# Fitting a helical minibinder to a HigA family antidote protein

The binder covers a mostly helical surface of the target, a HigA family addiction module antidote protein from Betaproteobacteria. Aromatic rings and leucines make up much of this patch, with arginines and a glutamate alongside them.

Target sequence: MGRGVSAAVPVRARAAGPGRPRARREPVHPGYFLDSRYLKPLKLTQLALAEELGISRRRVNELIRGKRGVSPDTAVRLAAYFRTEPEFWMQLQMAWDVHQAMKALK

Starting binder, 80 residues: QSFPALARILKRLILAGDPEGFREHMEQIFESESPSTVRMLLINSAAYLEYFAPDGDEALLEIIEEFEEELEELEEEEEQ

Co-folded model of the target and the binder:
Amino acid sequence: MGRGVSAAVPVRARAAGPGRPRARREPVHPGYFLDSRYLKPLKLTQLALAEELGISRRRVNELIRGKRGVSPDTAVRLAAYFRTEPEFWMQLQMAWDVHQAMKALK
Amino acid sequence: QSFPALARILKRLILAGDPEGFREHMEQIFESESPSTVRMLLINSAAYLEYFAPDGDEALLEIIEEFEEELEELEEEEEQ
């Protein structure tokens, strides 16, 4: 077992108080968000999601793996099924795209 | 109230950073709505909290987790 573990003591809860929206504000790929905040808690398989959305399992898999972005069509389907606003999914995608563009700058 | 109305109220409380208001509404929802409705509202609330990351998000997260645990216990009892 390697020694690649972080030696840092966990950040104290005091540092995470109001007005310190640090780590949770970094964009993640919308597919990761979909998997971690929807599929896992609902115990929903990628196949089942594909069936509910009316899209191929391959498209769902690519989205979850971060190889495909959320299109407006997919955002509307996700919103209908998960009962969110479609703009929520588009905002996740926009934040990711801008983040990736910013990283590409030197 | 309908799901969209409940979801809007909870989202507003999350964006405002109002843990007491959120708890009060969730207590009412937990008592009056089906487990599947409660679960979807909690999942969406956690997702909104993570994305928006408002001031005071730790208190809101703790409340969401409390209700998620209580819901999970109810579902386990129904299976047994």
């Amino acid at each position: 077992m390697g020694r690649g573990v972080s030696a840092a003591v966990p950040v104290r809860a005091r540092a995470a108080g109001p007005g310190r929206p640090r780590a949770r504000r970094e964009p993640v790929h919308p597919g990761y968000f979909l998997d971690s905040r929807y599929l896992k808690p609902l115990k929903l398989t990628q196949l089942a999601l594909a069936e509910e959305l009316g899209i191929s399992r391959r498209r769902v898999n690519e989205l979850i793996r971060g190889k495909r972005g959320v299109s407006p069509d997919t955002a509307v389907r996700l919103a209908a099924y998960f009962r969110t606003e479609p703009e929520f999914w588009m905002q996740l995608q926009m934040a990711w795209d801008v983040h990736q563009a910013m990283k590409a700058l030197k | 109230q309908s799901f969209p109305a409940l979801a809007r109220i909870l989202k507003r409380l999350i964006l405002a950073g109002d843990p007491e208001g959120f708890r009060e509404h969730m207590e009412q929802i937990f008592e009056s709505e089906s487990p599947s409705t409660v679960r979807m509202l909690l999942i969406n609330s956690a997702a909104y909290l993570e994305y928006f990351a408002p001031d005071g998000d730790e208190a809101l997260l703790e409340i969401i987790e409390e209700f998620e645990e209580e819901l999970e216990e109810l579902e386990e009892e129904e299976e047994q």

Helix 3 of the binder makes most of the contacts. Its Arg39, Met40 and Ile43 gather around target Leu42, its Asn44 and Ala47 meet target Tyr38, and its Tyr48 and Tyr51 rest against target Phe88. Binder Glu50 pairs with target Arg37. From binder helix 1, Phe3 and Lys11 reach target Arg83 and Glu85, respectively.

All structures and outcomes here are computed predictions, and none comes from an experiment. Each variant is built on and compared with the working design, the best sequence so far.

## Helix 3 along target Tyr38, Leu42 and Phe82

The first variant has one swap, Asn44→Asp, and it is predicted to impair binding severely. The asparagine lies against target Tyr38 and hydrogen bonds to it and to the backbone of target Phe82. With aspartate, the binder cannot be placed reliably. Aspartate has nearly the same shape, but its charged side chain cannot donate a hydrogen bond, which suggests that this site needs the amide.

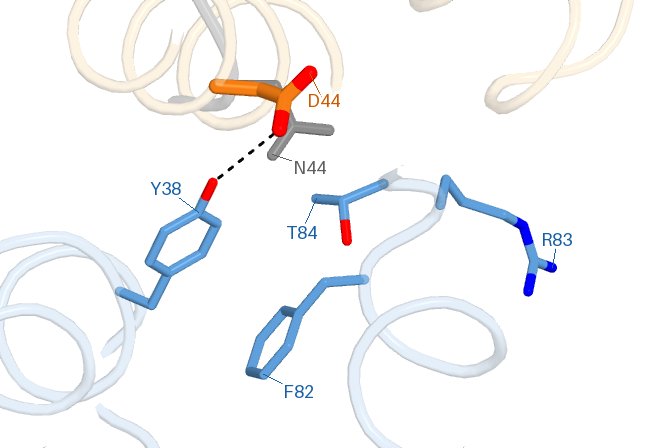
Asn44→Asp beside target Tyr38, Phe82, Arg83 and Thr84, with the old side chain gray, the new one orange and target residues blue. Only one of the repeated predictions is pictured each time, with dashes for its possible hydrogen bonds; the description keeps to bonds found in a majority of the models.

Together, Lys11→Arg, Ile43→Ala and Glu58→Met are predicted to impair binding. In the working design, Lys11 forms a salt bridge with target Glu85, Ile43 covers target Tyr38, Pro41 and Leu42, and Glu58 has no lasting partner. The variant's position is uncertain. Alanine may be too small to cover that nonpolar patch, though its effect is not isolated.

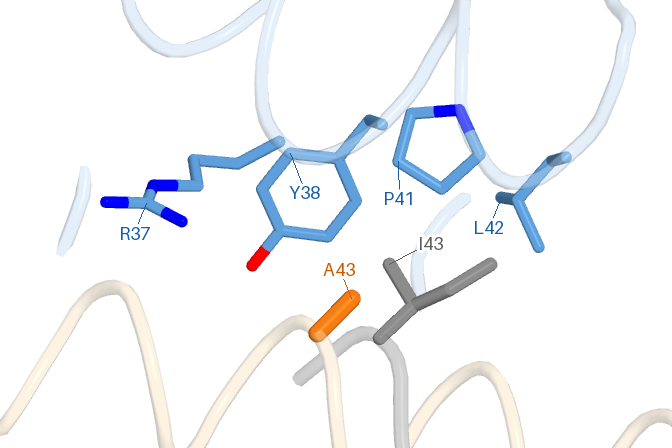
Ile43→Ala near target Arg37, Tyr38, Pro41 and Leu42.

A variant with Lys11→Asn, Met40→Ile and Leu61→Asp is predicted to impair binding, and yields no dependable complex. It removes the charge that pairs with target Glu85 and the flexible methionine lying on target Leu42 and Phe82. Binder Leu61 has no regular target contact, so any cost of aspartate there may fall on the binder's own fold.

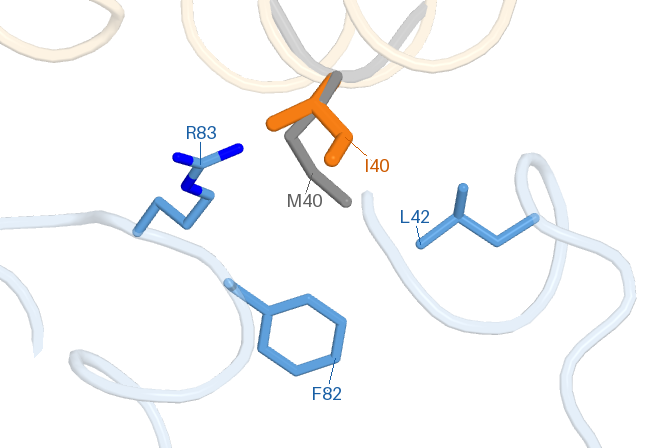
Met40→Ile, overlaid on the earlier pose, with target Leu42, Phe82 and Arg83.

Arg39→Leu, Asn44→Trp and Glu58→Trp impair predicted binding heavily. Binder Arg39 ordinarily leans on target Leu42, but this variant has no trustworthy placement from which to read new contacts. Tryptophan is unlikely to reproduce the hydrogen bonds of the compact binder Asn44, which is one plausible cause.

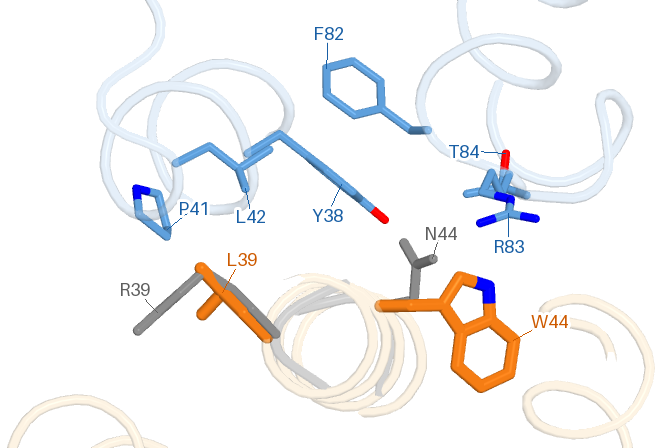
Asn44→Trp and Arg39→Leu, overlaid on the earlier pose, with target Tyr38, Leu42 and Phe82.

## The end of helix 3 and the adjoining loop

On its own, Asp55→Ile is predicted to impair binding. The loop aspartate only grazes target Pro18, and isoleucine finds no consistent partner. The binder shifts, and its Tyr51 loses contact with target Phe88, so the cost may arise away from the swap itself.

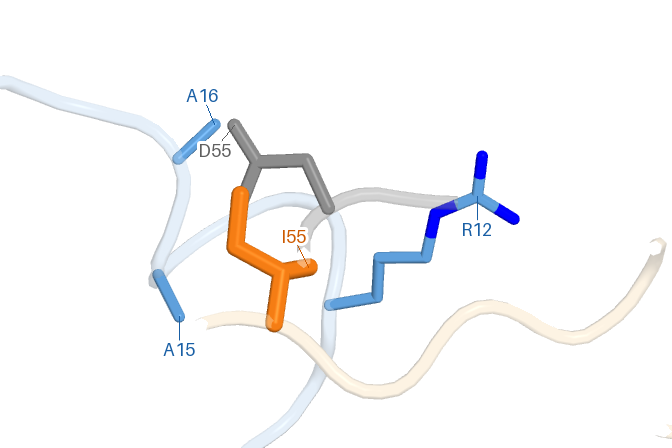
Asp55→Ile, with the old binder overlaid on the new pose, near target Arg12, Ala15 and Ala16.

For Asn44→Gln, Glu50→Arg and Tyr51→Lys, the prediction is greatly impaired binding, with no well-defined complex. Each swap has a possible cost. Glutamine lengthens the amide that bonds to target Tyr38, arginine puts a positive charge where glutamate pairs with target Arg37, and lysine removes a ring from among target Phe33, Phe88 and Leu92.

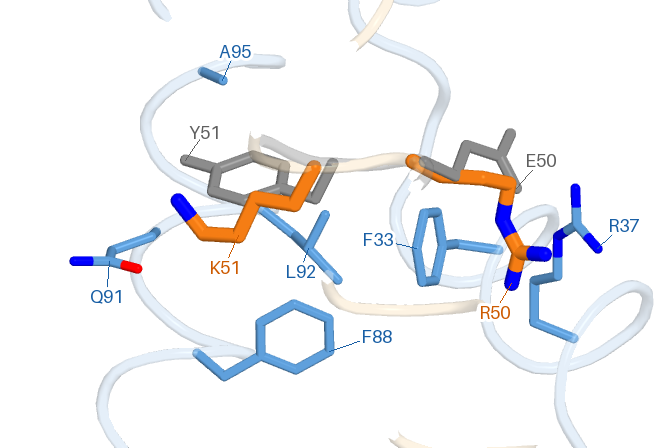
Tyr51→Lys and Glu50→Arg, overlaid on the earlier pose, with target Phe33, Arg37, Phe88 and Leu92.

The single swap Tyr51→Phe is predicted to improve binding, and it enters the working design. The ring keeps its contacts with target Phe33, Phe88 and Leu92 and, as the binder shifts, also reaches target Gln91 and Ala95. Only a hydroxyl is removed. Burying that group without a partner is costly, so the plain ring probably settles more easily into this largely nonpolar pocket.

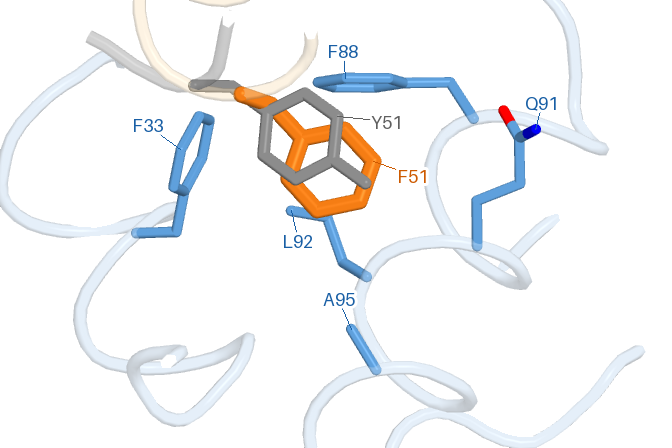
Tyr51→Phe among target Phe33, Phe88, Gln91, Leu92 and Ala95.

Asp55→Thr, Gly56→Leu and Glu58→Met are predicted to impair binding sharply. Faint loop contacts with target Arg22 and Ala23 give way to equally faint ones with target Arg20 and Pro18. The binder also moves, parting its Ile43 from target Pro41, its Glu50 from target Phe33 and its Phe51 from target Phe88. Glycine allows turns that leucine resists, so a reshaped loop may be disturbing helix 3.

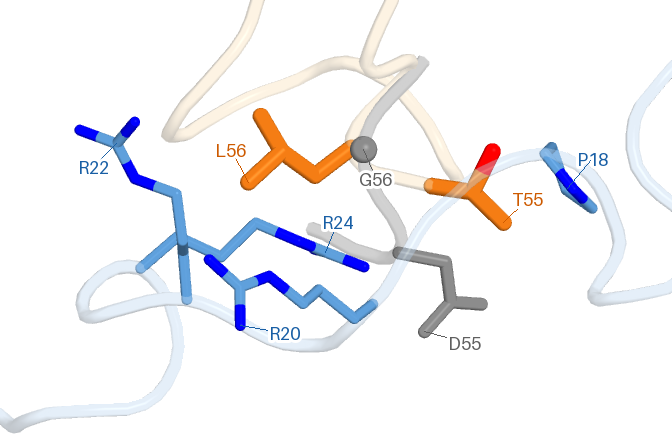
Gly56→Leu and Asp55→Thr, with the old binder overlaid on the new pose, near target Pro18, Arg20, Arg22 and Arg24.

## Across the face of helix 3

Combining Ala47→Gly, Glu50→Ala and Glu65→Tyr is predicted to impair binding. Binder Ala47 fits against target Arg37, Tyr38 and Phe88, whereas glycine only brushes target Phe33 and Phe88. Binder Ala50 cannot keep the salt bridge to target Arg37, and binder Phe51 slips off target Phe33. Position 65 stays out of the interface. Lost packing and lost charge pairing could both contribute.

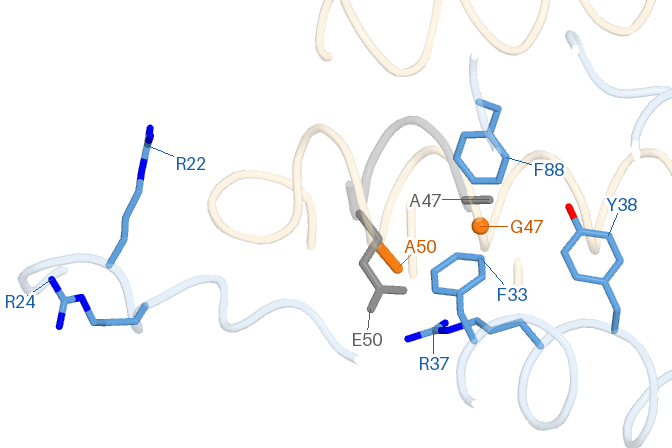
Glu50→Ala and Ala47→Gly opposite target Phe33, Arg37, Tyr38 and Phe88.

Met40→Gln, Phe52→Tyr and Glu58→Pro are predicted to improve binding, and all three are carried forward. Binder Gln40 lies against target Phe82 as methionine does, and adds a hydrogen bond to its backbone. Binder Tyr52 keeps the ring contact with target Phe88 while gaining packing and a hydrogen bond with target Gln91. Binder Pro58 makes no lasting contact. Adding polar bonds while preserving packing is a likely explanation, but no single swap can take the credit.

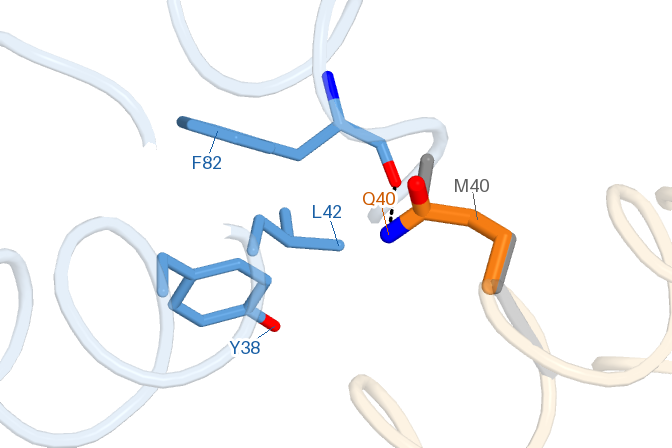
Met40→Gln, with the old binder overlaid on the new pose, beside target Tyr38, Leu42 and Phe82.

## The patch around target Pro41, and the periphery

With Ile43→Phe, Ala59→Tyr and Phe67→Gln, predicted binding is strongly impaired. The new ring at position 43 still meets target Pro41 and Leu42 but loses target Tyr38, perhaps because it is too bulky to sit as isoleucine does. Binder positions 59 and 67 do not engage the target, though changing them could unsettle helix 4.

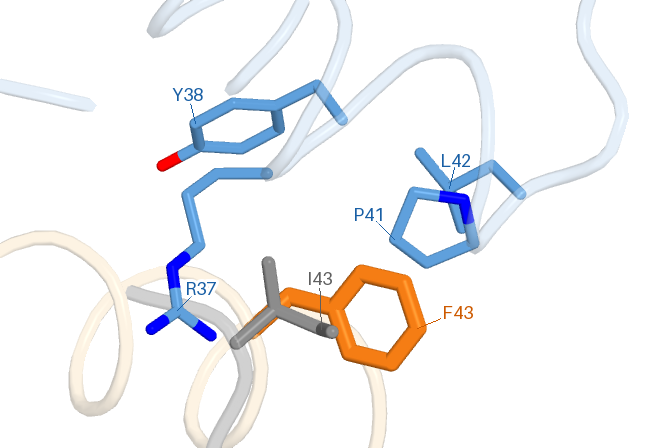
Ile43→Phe near target Arg37, Tyr38, Pro41 and Leu42.

Lys11→Ser, Ile43→Leu and Glu62→Tyr are predicted to impair binding by a wide margin. Serine gives up the salt bridge to target Glu85, and binder Tyr62 finds no partner. Leucine retains target Pro41 and Leu42, but both it and binder Asn44 stop packing against target Tyr38. Since leucine matches isoleucine in size, the position of the branch may matter.

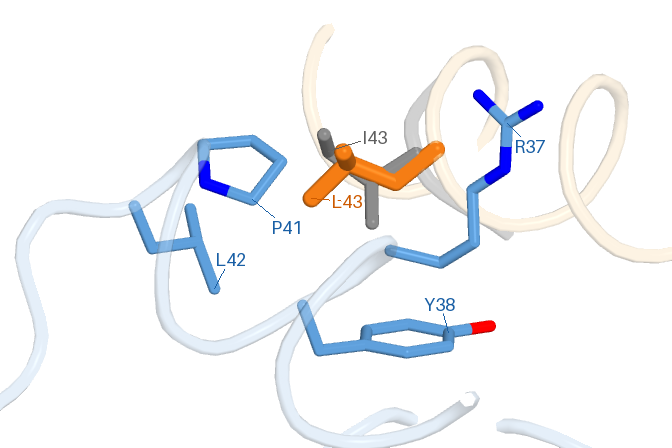
Ile43→Leu beside target Arg37, Tyr38, Pro41 and Leu42.

Ile43→Val alone leaves predicted binding about the same, so the working design keeps isoleucine. Valine lets go of target Pro41 while holding target Tyr38 and Leu42. It shares isoleucine's branch at the beta carbon, which suggests that this shape counts for more than reaching the proline.

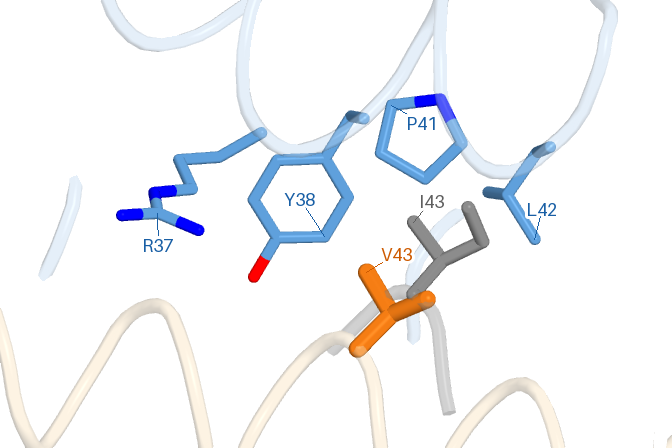
Ile43→Val with target Arg37, Tyr38, Pro41 and Leu42.

The variant carrying Asp55→Glu, Ile63→Leu and Phe67→Glu is predicted to impair binding. Position 55 loses only glancing contacts with target Arg22 and Ala23, and the other two have no regular target partner before or after. The binder shifts, but the contacts do not explain the result.

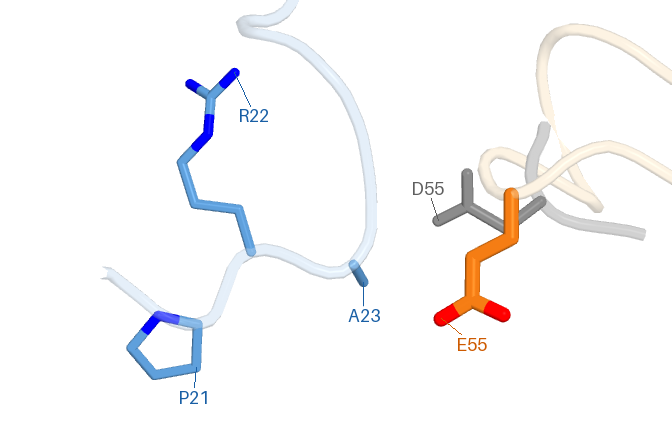
Asp55→Glu near target Pro21, Arg22 and Ala23.

Pro19→Leu, Glu27→Lys and Glu70→Gln make little difference to predicted binding and are not kept. The two helix 2 positions remain outside the interface, and position 70 gives up just a fleeting touch on target Gly2.

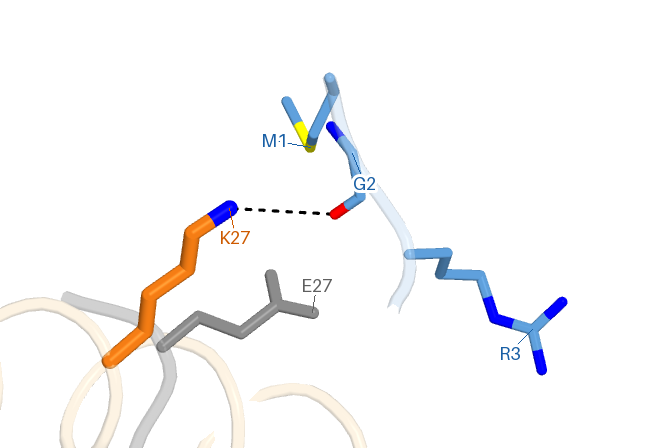
Glu27→Lys shown with target Met1, Gly2 and Arg3.

Taken together, Ile43→Gln, Pro54→Ala and Glu66→Asp are predicted to impair binding greatly. Glutamine touches target Tyr38 and Leu42, as valine does, but brings a polar amide to a greasy patch. Binder Ala54 only skims target Arg25, where proline sits closely, and position 66 remains uninvolved. Binder Gln40 also leaves target Phe82 and hydrogen bonds to target Arg83 instead. The cost may be spread over several sites.

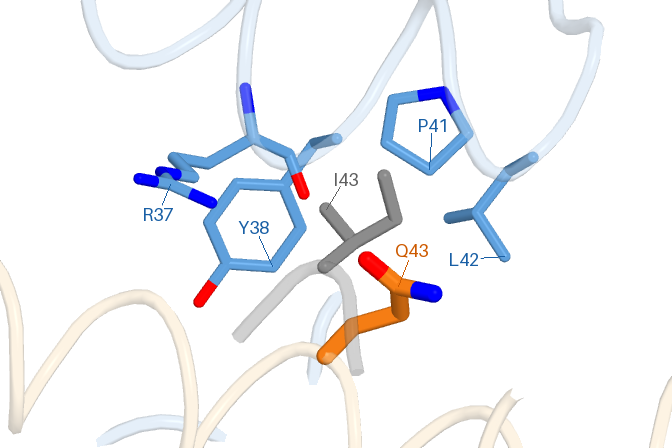
Ile43→Gln near target Arg37, Tyr38, Pro41 and Leu42.

## Around the target's arginines

Glu33→Arg, Thr37→Asp and Glu50→Asp are predicted to improve binding, and all join the working design. Binder Asp37 forms a salt bridge with target Arg83, where threonine has no steady partner. Binder Asp50 preserves glutamate's packing against target Phe33 and Arg37 and its bridge to the latter, then adds a bridge to target Arg25. Binder position 33, previously free, now holds an arginine near the like charge of target Arg83. The new bridges plausibly outweigh that repulsion, although the swaps are not tested separately.

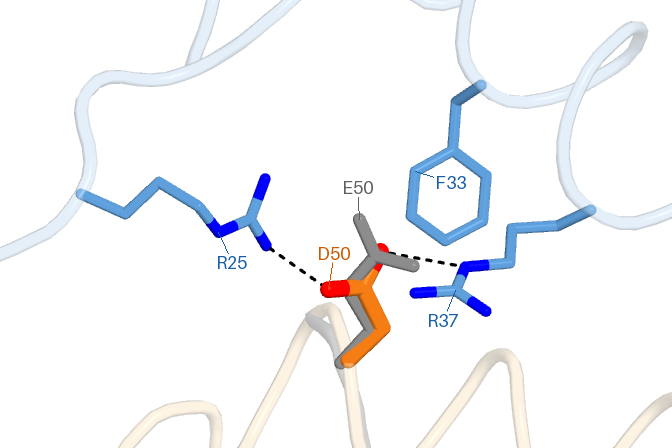
Glu50→Asp with target Arg25, Phe33 and Arg37.

After Ser32→Thr, Ile43→Val and Asp55→Gly, predicted binding is essentially unchanged, and the working design stands. Valine again keeps target Tyr38 and Leu42 without Pro41. Binder Thr32 stays clear of the target, and binder Gly55 gains a light touch on target Arg25. Aspartate at position 55 thus appears dispensable here.

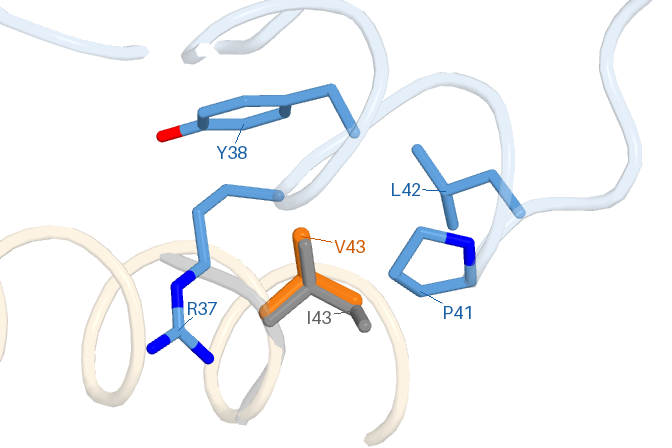
Ile43→Val, with the old binder overlaid on the new pose, beside target Arg37, Tyr38, Pro41 and Leu42.

## The whole interface

The best design carries Glu33→Arg, Thr37→Asp, Met40→Gln, Glu50→Asp, Tyr51→Phe, Phe52→Tyr and Glu58→Pro. Together they are predicted to improve binding greatly over the start, and the interface is modelled with confidence.

Final binder: QSFPALARILKRLILAGDPEGFREHMEQIFESRSPSDVRQLLINSAAYLDFYAPDGDPALLEIIEEFEEELEELEEEEEQ

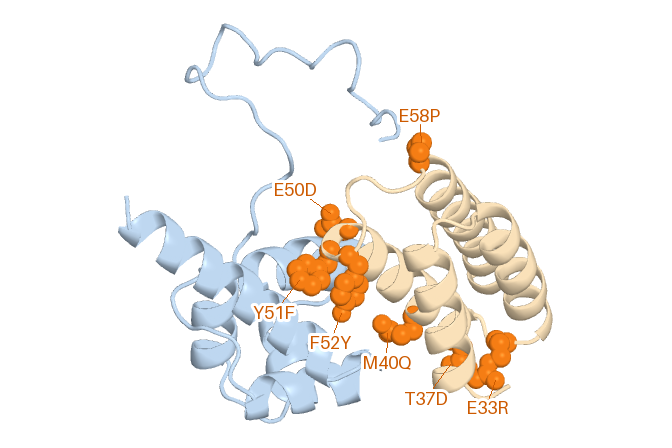
The final complex, with the target pale blue, the binder pale orange and side chains that differ from the start as orange spheres.

The predictions favor a helix that lays closely fitting side chains across the target's aromatic surface. Binder position 44 prefers asparagine, which in the final design hydrogen bonds to target Tyr38 and the backbone of target Phe82 and Arg83. Position 43 suits a beta-branched hydrophobe, isoleucine or valine, against target Tyr38 and Leu42. Binder Ala47 and Tyr48 cover target Phe88, and phenylalanine at position 51 fills the neighboring pocket, the only gain traced to a single swap.

Around this core, the favored design matches polar groups to specific partners, though the evidence comes from combined swaps. Binder Gln40 bonds to the backbone of target Phe82, and binder Tyr52 to target Gln91. Aspartate at binder position 37 meets target Arg83, aspartate at 50 meets target Arg25 and Arg37, and binder Lys11 pairs with target Glu85.

The predictions disfavor aspartate at binder position 44 and isoleucine at 55, each tested alone. With less certainty, they argue against other replacements of binder Asn44, against alanine, leucine, phenylalanine or glutamine at 43, against positive charge at 50 and 51, and against trimming 47 and 50. Variants that replace binder Gly56, Leu61 or Phe67 also fare worse, so even residues with little or no target contact are best changed with care.